# Nanobody interface edits against UPF0145 protein HNQ94_002528

The site on UPF0145 protein HNQ94_002528 posed a problem of mixed chemistry. Its greasy and aromatic side chains lay among charged residues and helical glutamines, so a binder had to cover nonpolar surface without stranding the polar groups beside it. All structures and binding outcomes described here were computed, not measured.

Target sequence: MIISTGEHVPGYEIKEVKGPAVGLTVRARGLGKDITASIKGLMGGEIKQYAEMLEEARKEAMDRMTANAQQMGADAIIAFRFDSGNISSNMSEIVAYGTAVTLEKKQ

Starting nanobody (VHH) sequence: QVQLVESGGGLVQPRGSLRLSCAASGFTFDDANMSWYRQAPGKEREMVSTIFVVIEETNYSDSVKGRFTISRDNAKNTVYLHMNSLKPEDTAVYYCNAATASINPWGQGTQVTVSS

Folding the sequences together gives this model.
Amino acid sequence: MIISTGEHVPGYEIKEVKGPAVGLTVRARGLGKDITASIKGLMGGEIKQYAEMLEEARKEAMDRMTANAQQMGADAIIAFRFDSGNISSNMSEIVAYGTAVTLEKKQ
Amino acid sequence: QVQLVESGGGLVQPRGSLRLSCAASGFTFDDANMSWYRQAPGKEREMVSTIFVVIEETNYSDSVKGRFTISRDNAKNTVYLHMNSLKPEDTAVYYCNAATASINPWGQGTQVTVSS
């Protein structure tokens, strides 16, 4: 699966737009109203573990988005983006999304 | 009329090898992106591997990279999954999936069991 933040794929033309591809990951810790206290708890020598958790969450969201696009028969996801937000004070989400498309070779 | 039939599953020892086959009929196989998925008991179904036609790429989940190889034989309308260095964690029902512009059929699955 080709994934691009741009709107075209060099060497290919877009054949068909299949629709939005979306991957959602939910974590038990929200960014809540007290983000300073949350960061403070992690900065007590656990910054590396927090970074690893965020990297895993982003990868999981991308994997789910990719699986969604594959079920639509897509060859690529264009206009790829991440977004994040709170579901509740104790839960947050990371969303990977883009436009699932089929391709044909230029030539 | 549209059909995917998996075969080649079974019981295998750890570090063993197995080849799954999926025979396709009722659609234009040569235009389809072909995938293998698996579902272990109590887990969600997950992508294992996909072979793309137009972009000429193969994708693998991180858990199987370097151990599994997807291939296709268009003359036989068949996709394969060559599984090497098998682990108990690979125990699952393996499903064949095809994706075309118009249809997305699934096979019934074949059981792979890696004994501990």

Residues are numbered sequentially along each chain, without an antibody numbering scheme.

In the starting model, the binder's CDR2 supplied the packing. Phe52, Val54 and Ile55 together covered the target's Met1 and Ile2, in a loop, and its strand residues Tyr12, Asp75, Leu103 and Glu104. Around them, binder Asn33 and Thr50 hydrogen-bonded to target Asp75 and Gln70, respectively, and binder Asn59, Ala101 and Asn104 to target Met1, Lys18 and Gln71. Salt bridges joined binder Glu56 to target Lys105 and binder Asp62 to target Lys59.

Each variant was made from, and compared with, the current lead, which was initially the starting design.

## N33S

On assessment, N33S appeared to hurt predicted binding severely. The binder's Asn33, in CDR1, had hydrogen-bonded to target Asp75, whereas the serine variant could not be placed on the target with confidence. Serine can also donate a hydrogen bond, but it is shorter and may not have reached the carboxylate.

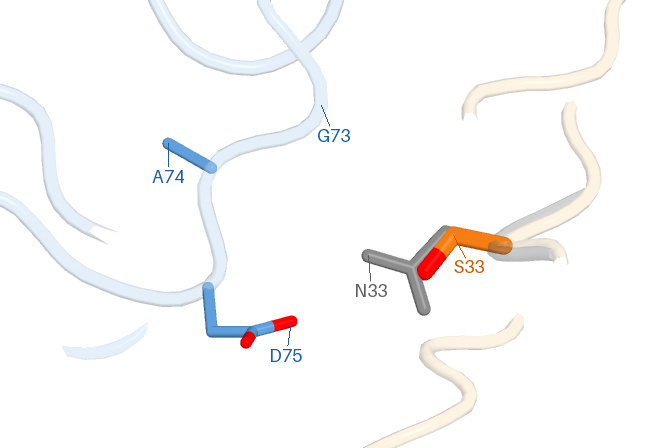
N33S laid onto the lead's pose near target Gly73, Ala74 and Asp75, with the old side chain gray, the new one orange and target residues blue. Throughout, dashed lines are the polar contacts of just the one model drawn; the text counts only contacts that most of the models share.

## N33D/A101P

Predicted binding, given N33D/A101P, dropped sharply, and no reliable complex emerged. Aspartate at binder position 33 replaced a hydrogen-bond donor with a negative charge facing target Asp75. In CDR3, Ala101 had bonded through its backbone to target Lys18, and proline both restricts the backbone and lacks an amide hydrogen. Either edit could have been responsible.

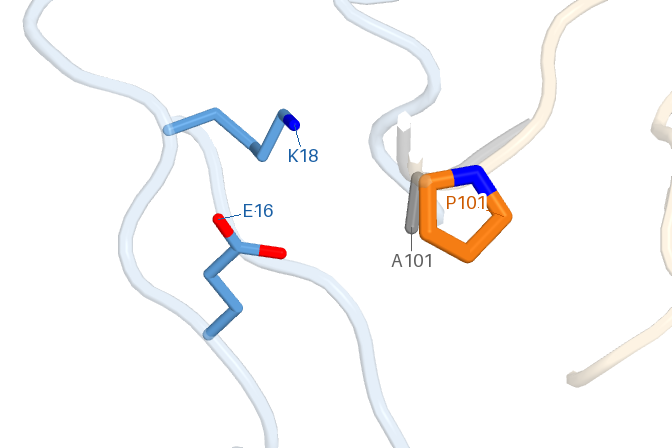
A101P laid onto the lead's pose near target Glu16 and Lys18.

## F52Y/I55L

F52Y/I55L was evaluated as a large predicted loss. In CDR2, Phe52 had rested against target Met1 and Asp75, and Ile55 against those two residues plus Ile2 and Tyr12. Adding a hydroxyl and moving a methyl branch were conservative changes, yet the binding mode became uncertain. This variant alone could not distinguish their effects.

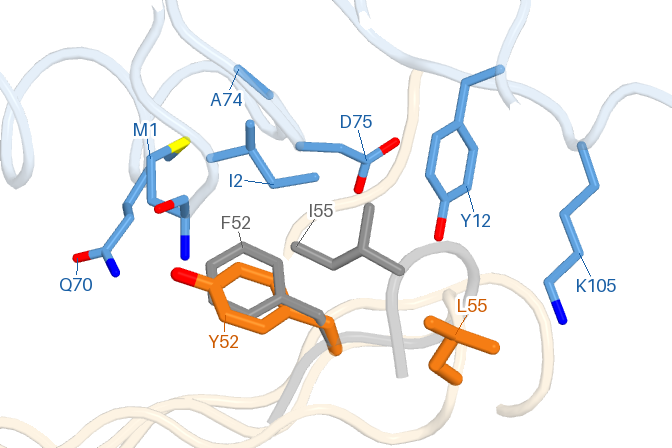
F52Y/I55L laid onto the lead's pose near target Met1, Ile2, Tyr12, Gln70 and Asp75.

## N59V

The N59V edit seemed to do serious harm to predicted binding. The binder's Asn59, in CDR2, had hydrogen-bonded to the backbone of target Met1. Valine has no polar side-chain group to continue that bond, which may explain why the variant found no dependable placement.

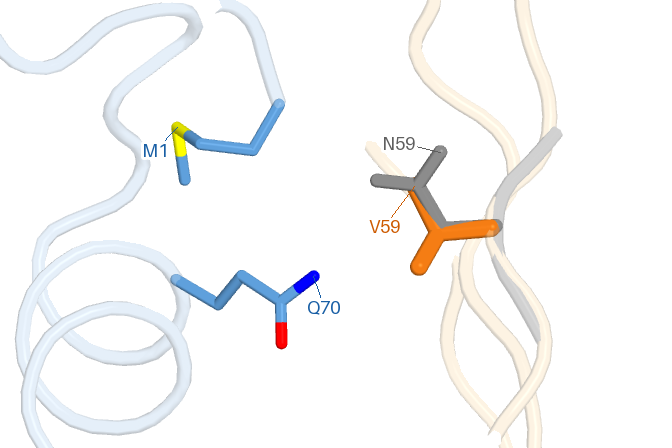
N59V laid onto the lead's pose near target Met1 and Gln70.

## V54N

With V54N, modelled binding fell steeply. The binder's Val54 had nestled against Tyr12, Leu103 and Glu104 on the target's strands, while the asparagine variant gave no credible arrangement. An amide is costly to strip of water and was probably a poor match for the aromatic ring and leucine side chain there.

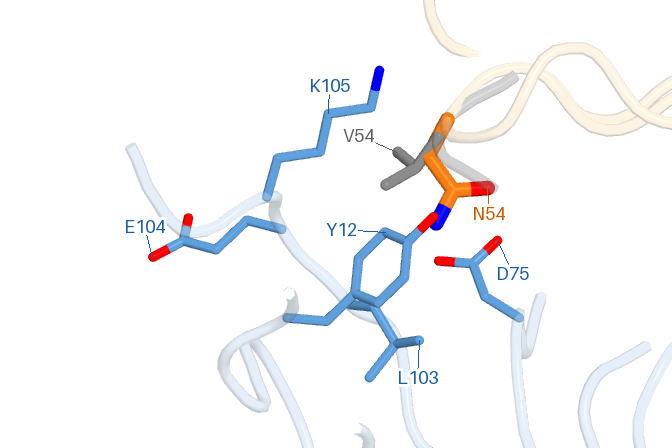
V54N laid onto the lead's pose near target Tyr12, Leu103 and Glu104.

## N33R/F52Y

The verdict on N33R/F52Y was a heavy predicted loss, with the complex left undefined. Both edited binder residues had contacted target Asp75, Asn33 by a hydrogen bond and Phe52 by packing. Enlarging both could have crowded that area, although the pair did not reveal whether one edit was enough.

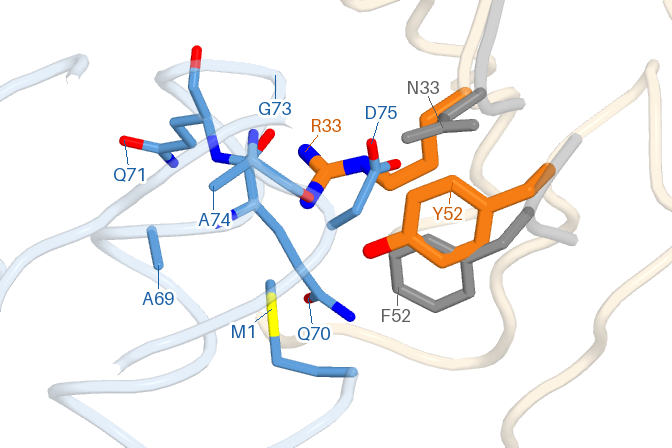
N33R/F52Y laid onto the lead's pose near target Met1, Gln70 and Asp75.

## N33R

Taken alone, N33R appeared to weaken predicted binding greatly, again without a trustworthy pose. Arginine might in principle have converted the hydrogen bond to target Asp75 into a salt bridge, but it is much longer than asparagine. Together with the serine and aspartate variants, this suggested that binder position 33 needed a donor of the right reach more than a complementary charge.

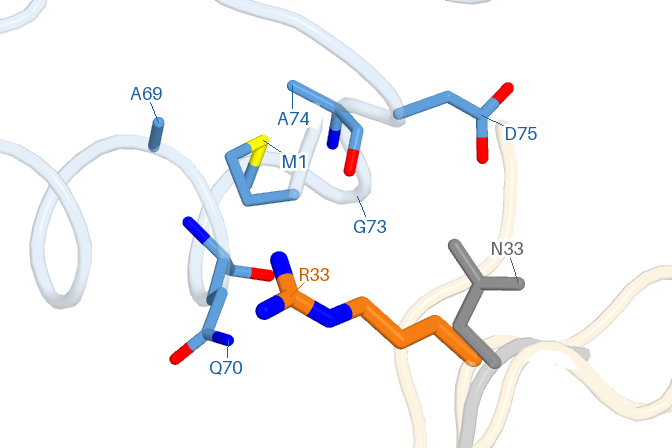
N33R laid onto the lead's pose near target Gln70, Gly73 and Asp75.

## F52Y

Predicted binding rose with F52Y, and this variant became the current lead. The binder's Tyr52 retained phenylalanine's packing against target Met1 and Asp75 and added hydrogen bonds to the Met1 backbone and to Gln70 in the target's helix. The hydroxyl evidently found polar partners without displacing the ring.

This result also pointed to I55L as the liability in F52Y/I55L, at least alongside tyrosine. Isoleucine's branching may have fitted the surface around target Ile2 and Tyr12 better than leucine's.

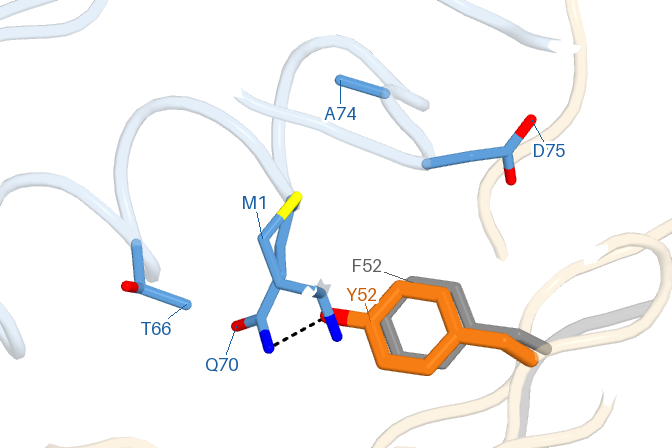
F52Y near target Met1, Gln70 and Asp75.

## V54G/A101Y

V54G/A101Y registered as a major predicted loss and could not be positioned reliably. Glycine removed the binder side chain that had covered target Tyr12, Leu103 and Glu104, and would also have loosened CDR2. Tyrosine put a bulky ring where Ala101 had made a backbone bond to target Lys18. Lost packing and crowding were both plausible causes.

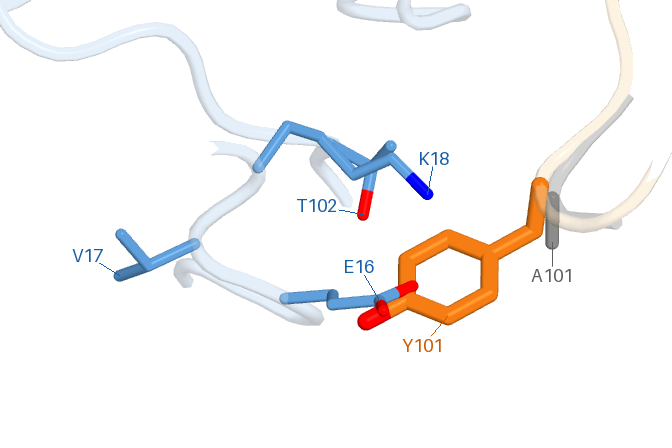
A101Y laid onto the lead's pose near target Glu16, Lys18 and Thr102.

## E56G

E56G seemed to hurt predicted binding, though less drastically than the earlier losses. The binder's Glu56 had formed a salt bridge with target Lys105, whereas Gly56 made no persistent contact. The charge pair therefore probably supported the interface, although added flexibility in CDR2 may also have contributed.

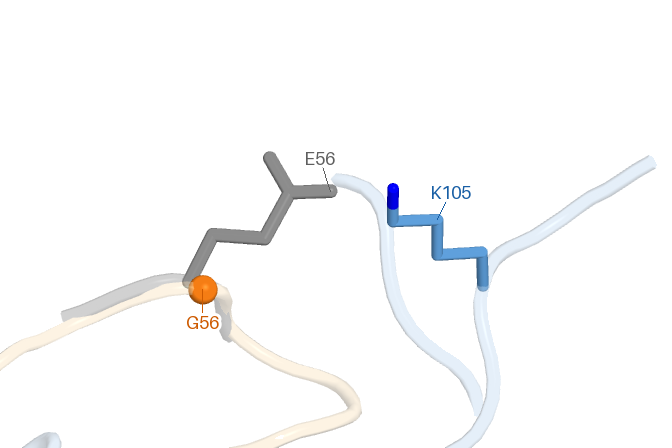
E56G near target Lys105.

## Y52R

Given Y52R, computed binding declined sharply. The binder's Arg52 still lay against target Met1 and hydrogen-bonded to Gln70, but lost tyrosine's bond to the Met1 backbone and its packing on Asp75. Elsewhere in the binder, Ser35 gained a bond to target Gln70, and Glu57 packed against target Met1 and bonded to its backbone. These new contacts apparently could not substitute for a well-seated aromatic ring.

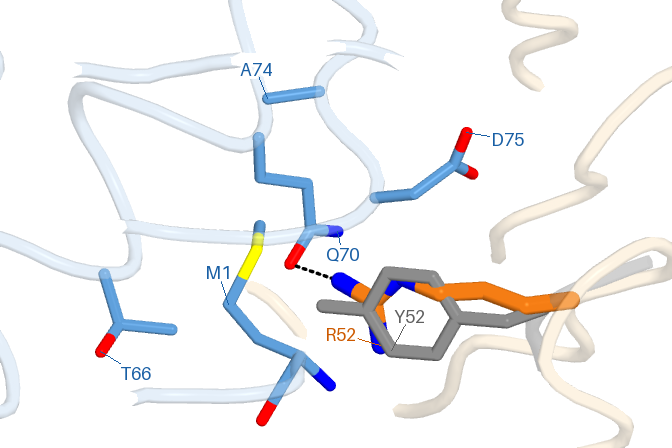
Y52R near target Met1, Gln70 and Asp75.

## Y52E

Evaluation of Y52E returned a large predicted loss, with no well-defined complex. Glutamate removed the binder's ring from target Met1 and introduced a carboxylate where tyrosine had touched target Asp75. Charge repulsion and poorer packing were likely explanations.

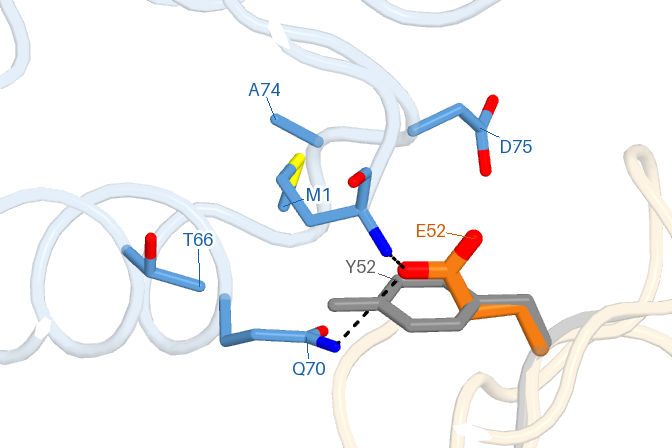
Y52E near target Met1, Gln70 and Asp75.

## Y52P/E56L

Y52P/E56L appeared highly damaging to predicted binding and left the binder's placement unresolved. Proline could supply neither Tyr52's ring packing nor its side-chain bonds to target Met1 and Gln70, and leucine could not form a salt bridge with target Lys105. Both edits removed established CDR2 interactions, so neither could be singled out.

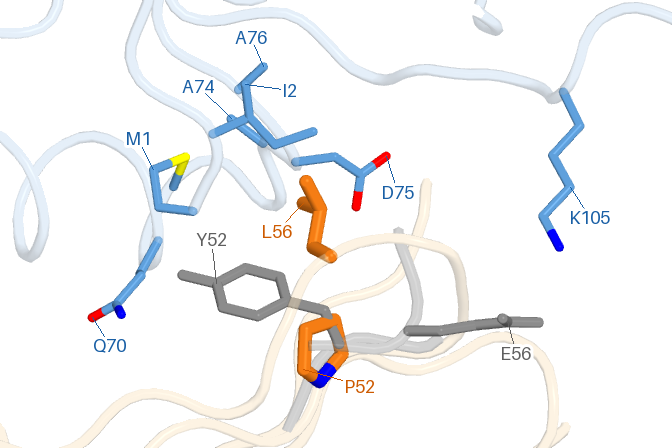
Y52P/E56L laid onto the lead's pose near target Met1, Gln70, Asp75 and Lys105.

## Y52W/A99D

Modelled binding dropped markedly with Y52W/A99D, and no convincing pose was obtained. Tryptophan kept binder position 52 aromatic but was larger and lacked the hydroxyl. In CDR3, Ala99 had only grazed target Gln70 and Gly73, and aspartate brought a charge toward these uncharged residues. An oversized ring, an unpaired charge or both may have been at fault.

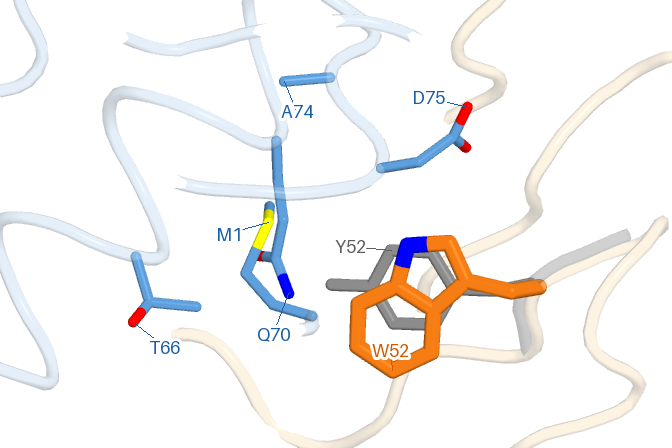
Y52W laid onto the lead's pose near target Met1, Gln70 and Asp75.

## T100S/A101S

The verdict on T100S/A101S was a predicted gain, and both CDR3 edits joined Tyr52 in the current lead. Binder Thr100 had brushed target Gly73, and Ser100 lightly touched both Gly73 and Met72. Binder Ser101 kept alanine's backbone bond to target Lys18. Such small contact changes did not explain the gain, and neither edit was tested alone.

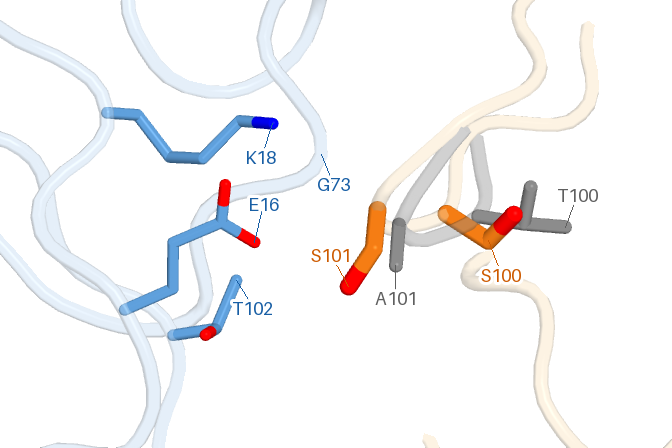
T100S/A101S near target Glu16, Lys18, Gly73 and Thr102.

## Y52E/S100D

Y52E/S100D seemed to impair predicted binding severely. Binder Glu52 kept a hydrogen bond to the target's Met1 backbone but lost the packing on Met1 and Asp75 and the bond to Gln70. Binder Asp100, like serine, only skimmed target Met72 and Gly73. Binder Val54 also lost contact with target Glu104, and binder Asn59 its bond to target Met1. Because Y52E had been harmful alone in the previous lead, it was the likelier cause.

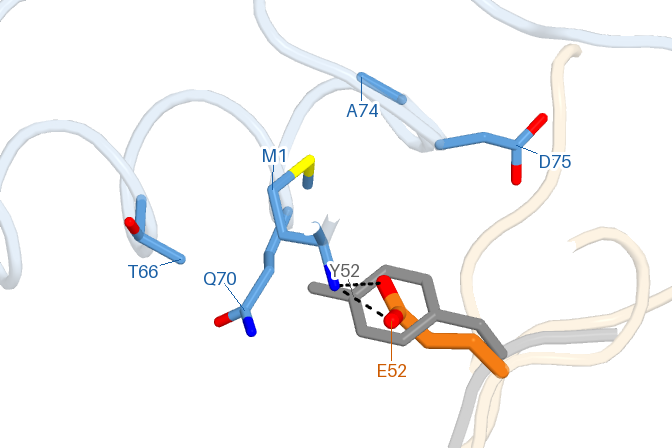
Y52E near target Met1, Gln70 and Asp75.

## Y52H

With Y52H, predicted binding fell substantially. The binder's His52 still packed against target Met1, but made neither of tyrosine's hydrogen bonds and no longer packed on Asp75. Binder Glu57 gained a bond to the Met1 backbone, while Tyr37, in the binder's framework, lost a bond to target Gln70 that the lead had by then acquired. The smaller, more polar ring probably filled this position less well than either phenylalanine or tyrosine.

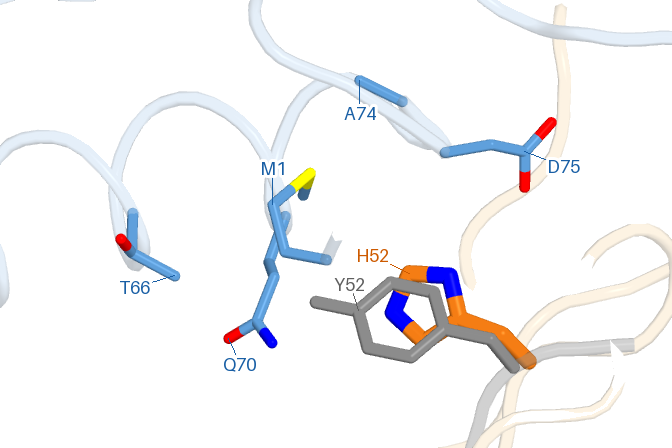
Y52H near target Met1, Gln70 and Asp75.

## I55Y/S101E

I55Y/S101E was judged a large predicted loss, without a reliable binding mode. Tyrosine may have been too bulky for the space binder Ile55 had occupied among target Met1, Ile2, Tyr12 and Asp75. At binder position 101, glutamate offered a possible charge partner for target Lys18, but the bond there had used the backbone, and the target's acidic Glu16 lay nearby. The two effects were not separated.

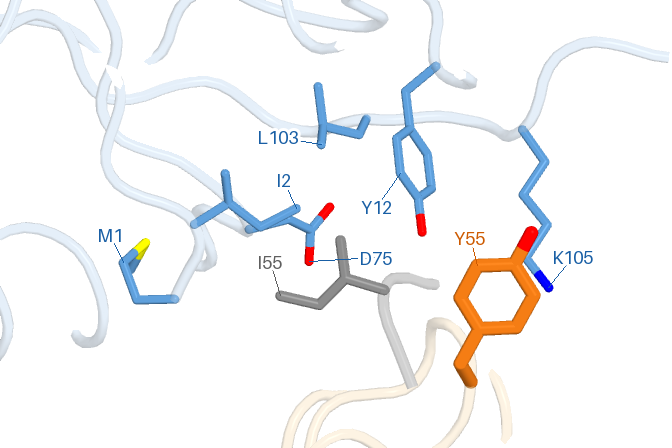
I55Y laid onto the lead's pose near target Met1, Ile2, Tyr12 and Asp75.

## The resulting design

The best design carried F52Y/T100S/A101S. Its predicted binding was far better than that of the starting nanobody, although the modelled interface was only moderately confident.

Final sequence: QVQLVESGGGLVQPRGSLRLSCAASGFTFDDANMSWYRQAPGKEREMVSTIYVVIEETNYSDSVKGRFTISRDNAKNTVYLHMNSLKPEDTAVYYCNAASSSINPWGQGTQVTVSS

Beyond the starting contacts and Tyr52's new bonds, the model showed more engagement of the target's helical glutamines by unedited binder residues. Tyr37 hydrogen-bonded to Gln70 and Gln71, Asn97 bonded to Gln71, Asn104 added a further bond to it, and Trp106 packed against it.

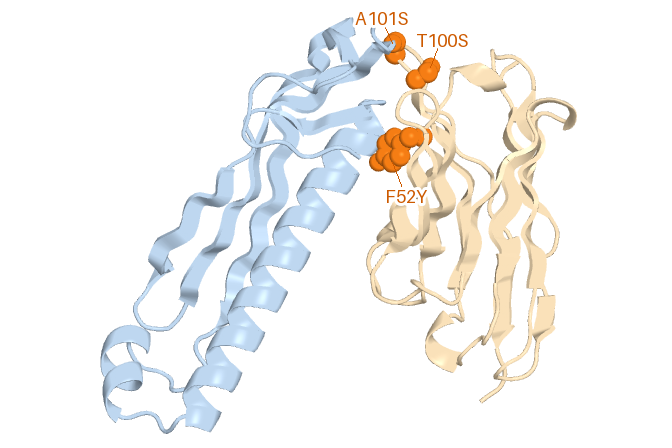
The final complex, with the target pale blue, the binder pale orange and side chains that differ from the start as orange spheres.

## What the predictions favored at this site

The predictions favored a closely fitted CDR2. Binder position 52 did best as tyrosine, whose ring covered target Met1 and Asp75 and whose hydroxyl could reach the Met1 backbone and Gln70. Phenylalanine came next, while arginine, glutamate and histidine fared poorly. Positions 54 and 55 favored the compact, branched valine and isoleucine against the target's Ile2, Tyr12 and Leu103 patch.

Around this core, the predictions favored asparagine at binder position 33 for target Asp75, asparagine at 59 for the Met1 backbone, and glutamate at 56 for target Lys105. Serines at 100 and 101 were favored as a pair, with the backbone bond to target Lys18 preserved. The binder's contacts with target Lys59, Gln70 and Gln71 through Asp62, Thr50, Tyr37 and Asn104 were not tested by direct edits.

The changes to avoid were charge at binder position 52, a shorter or much longer side chain at 33, an amide at 54, and removal of the polar groups at 56 and 59. Proline or large side chains at 101, proline or tryptophan at 52, and replacements for Ile55 were also suspect, but appeared only in combination with other edits.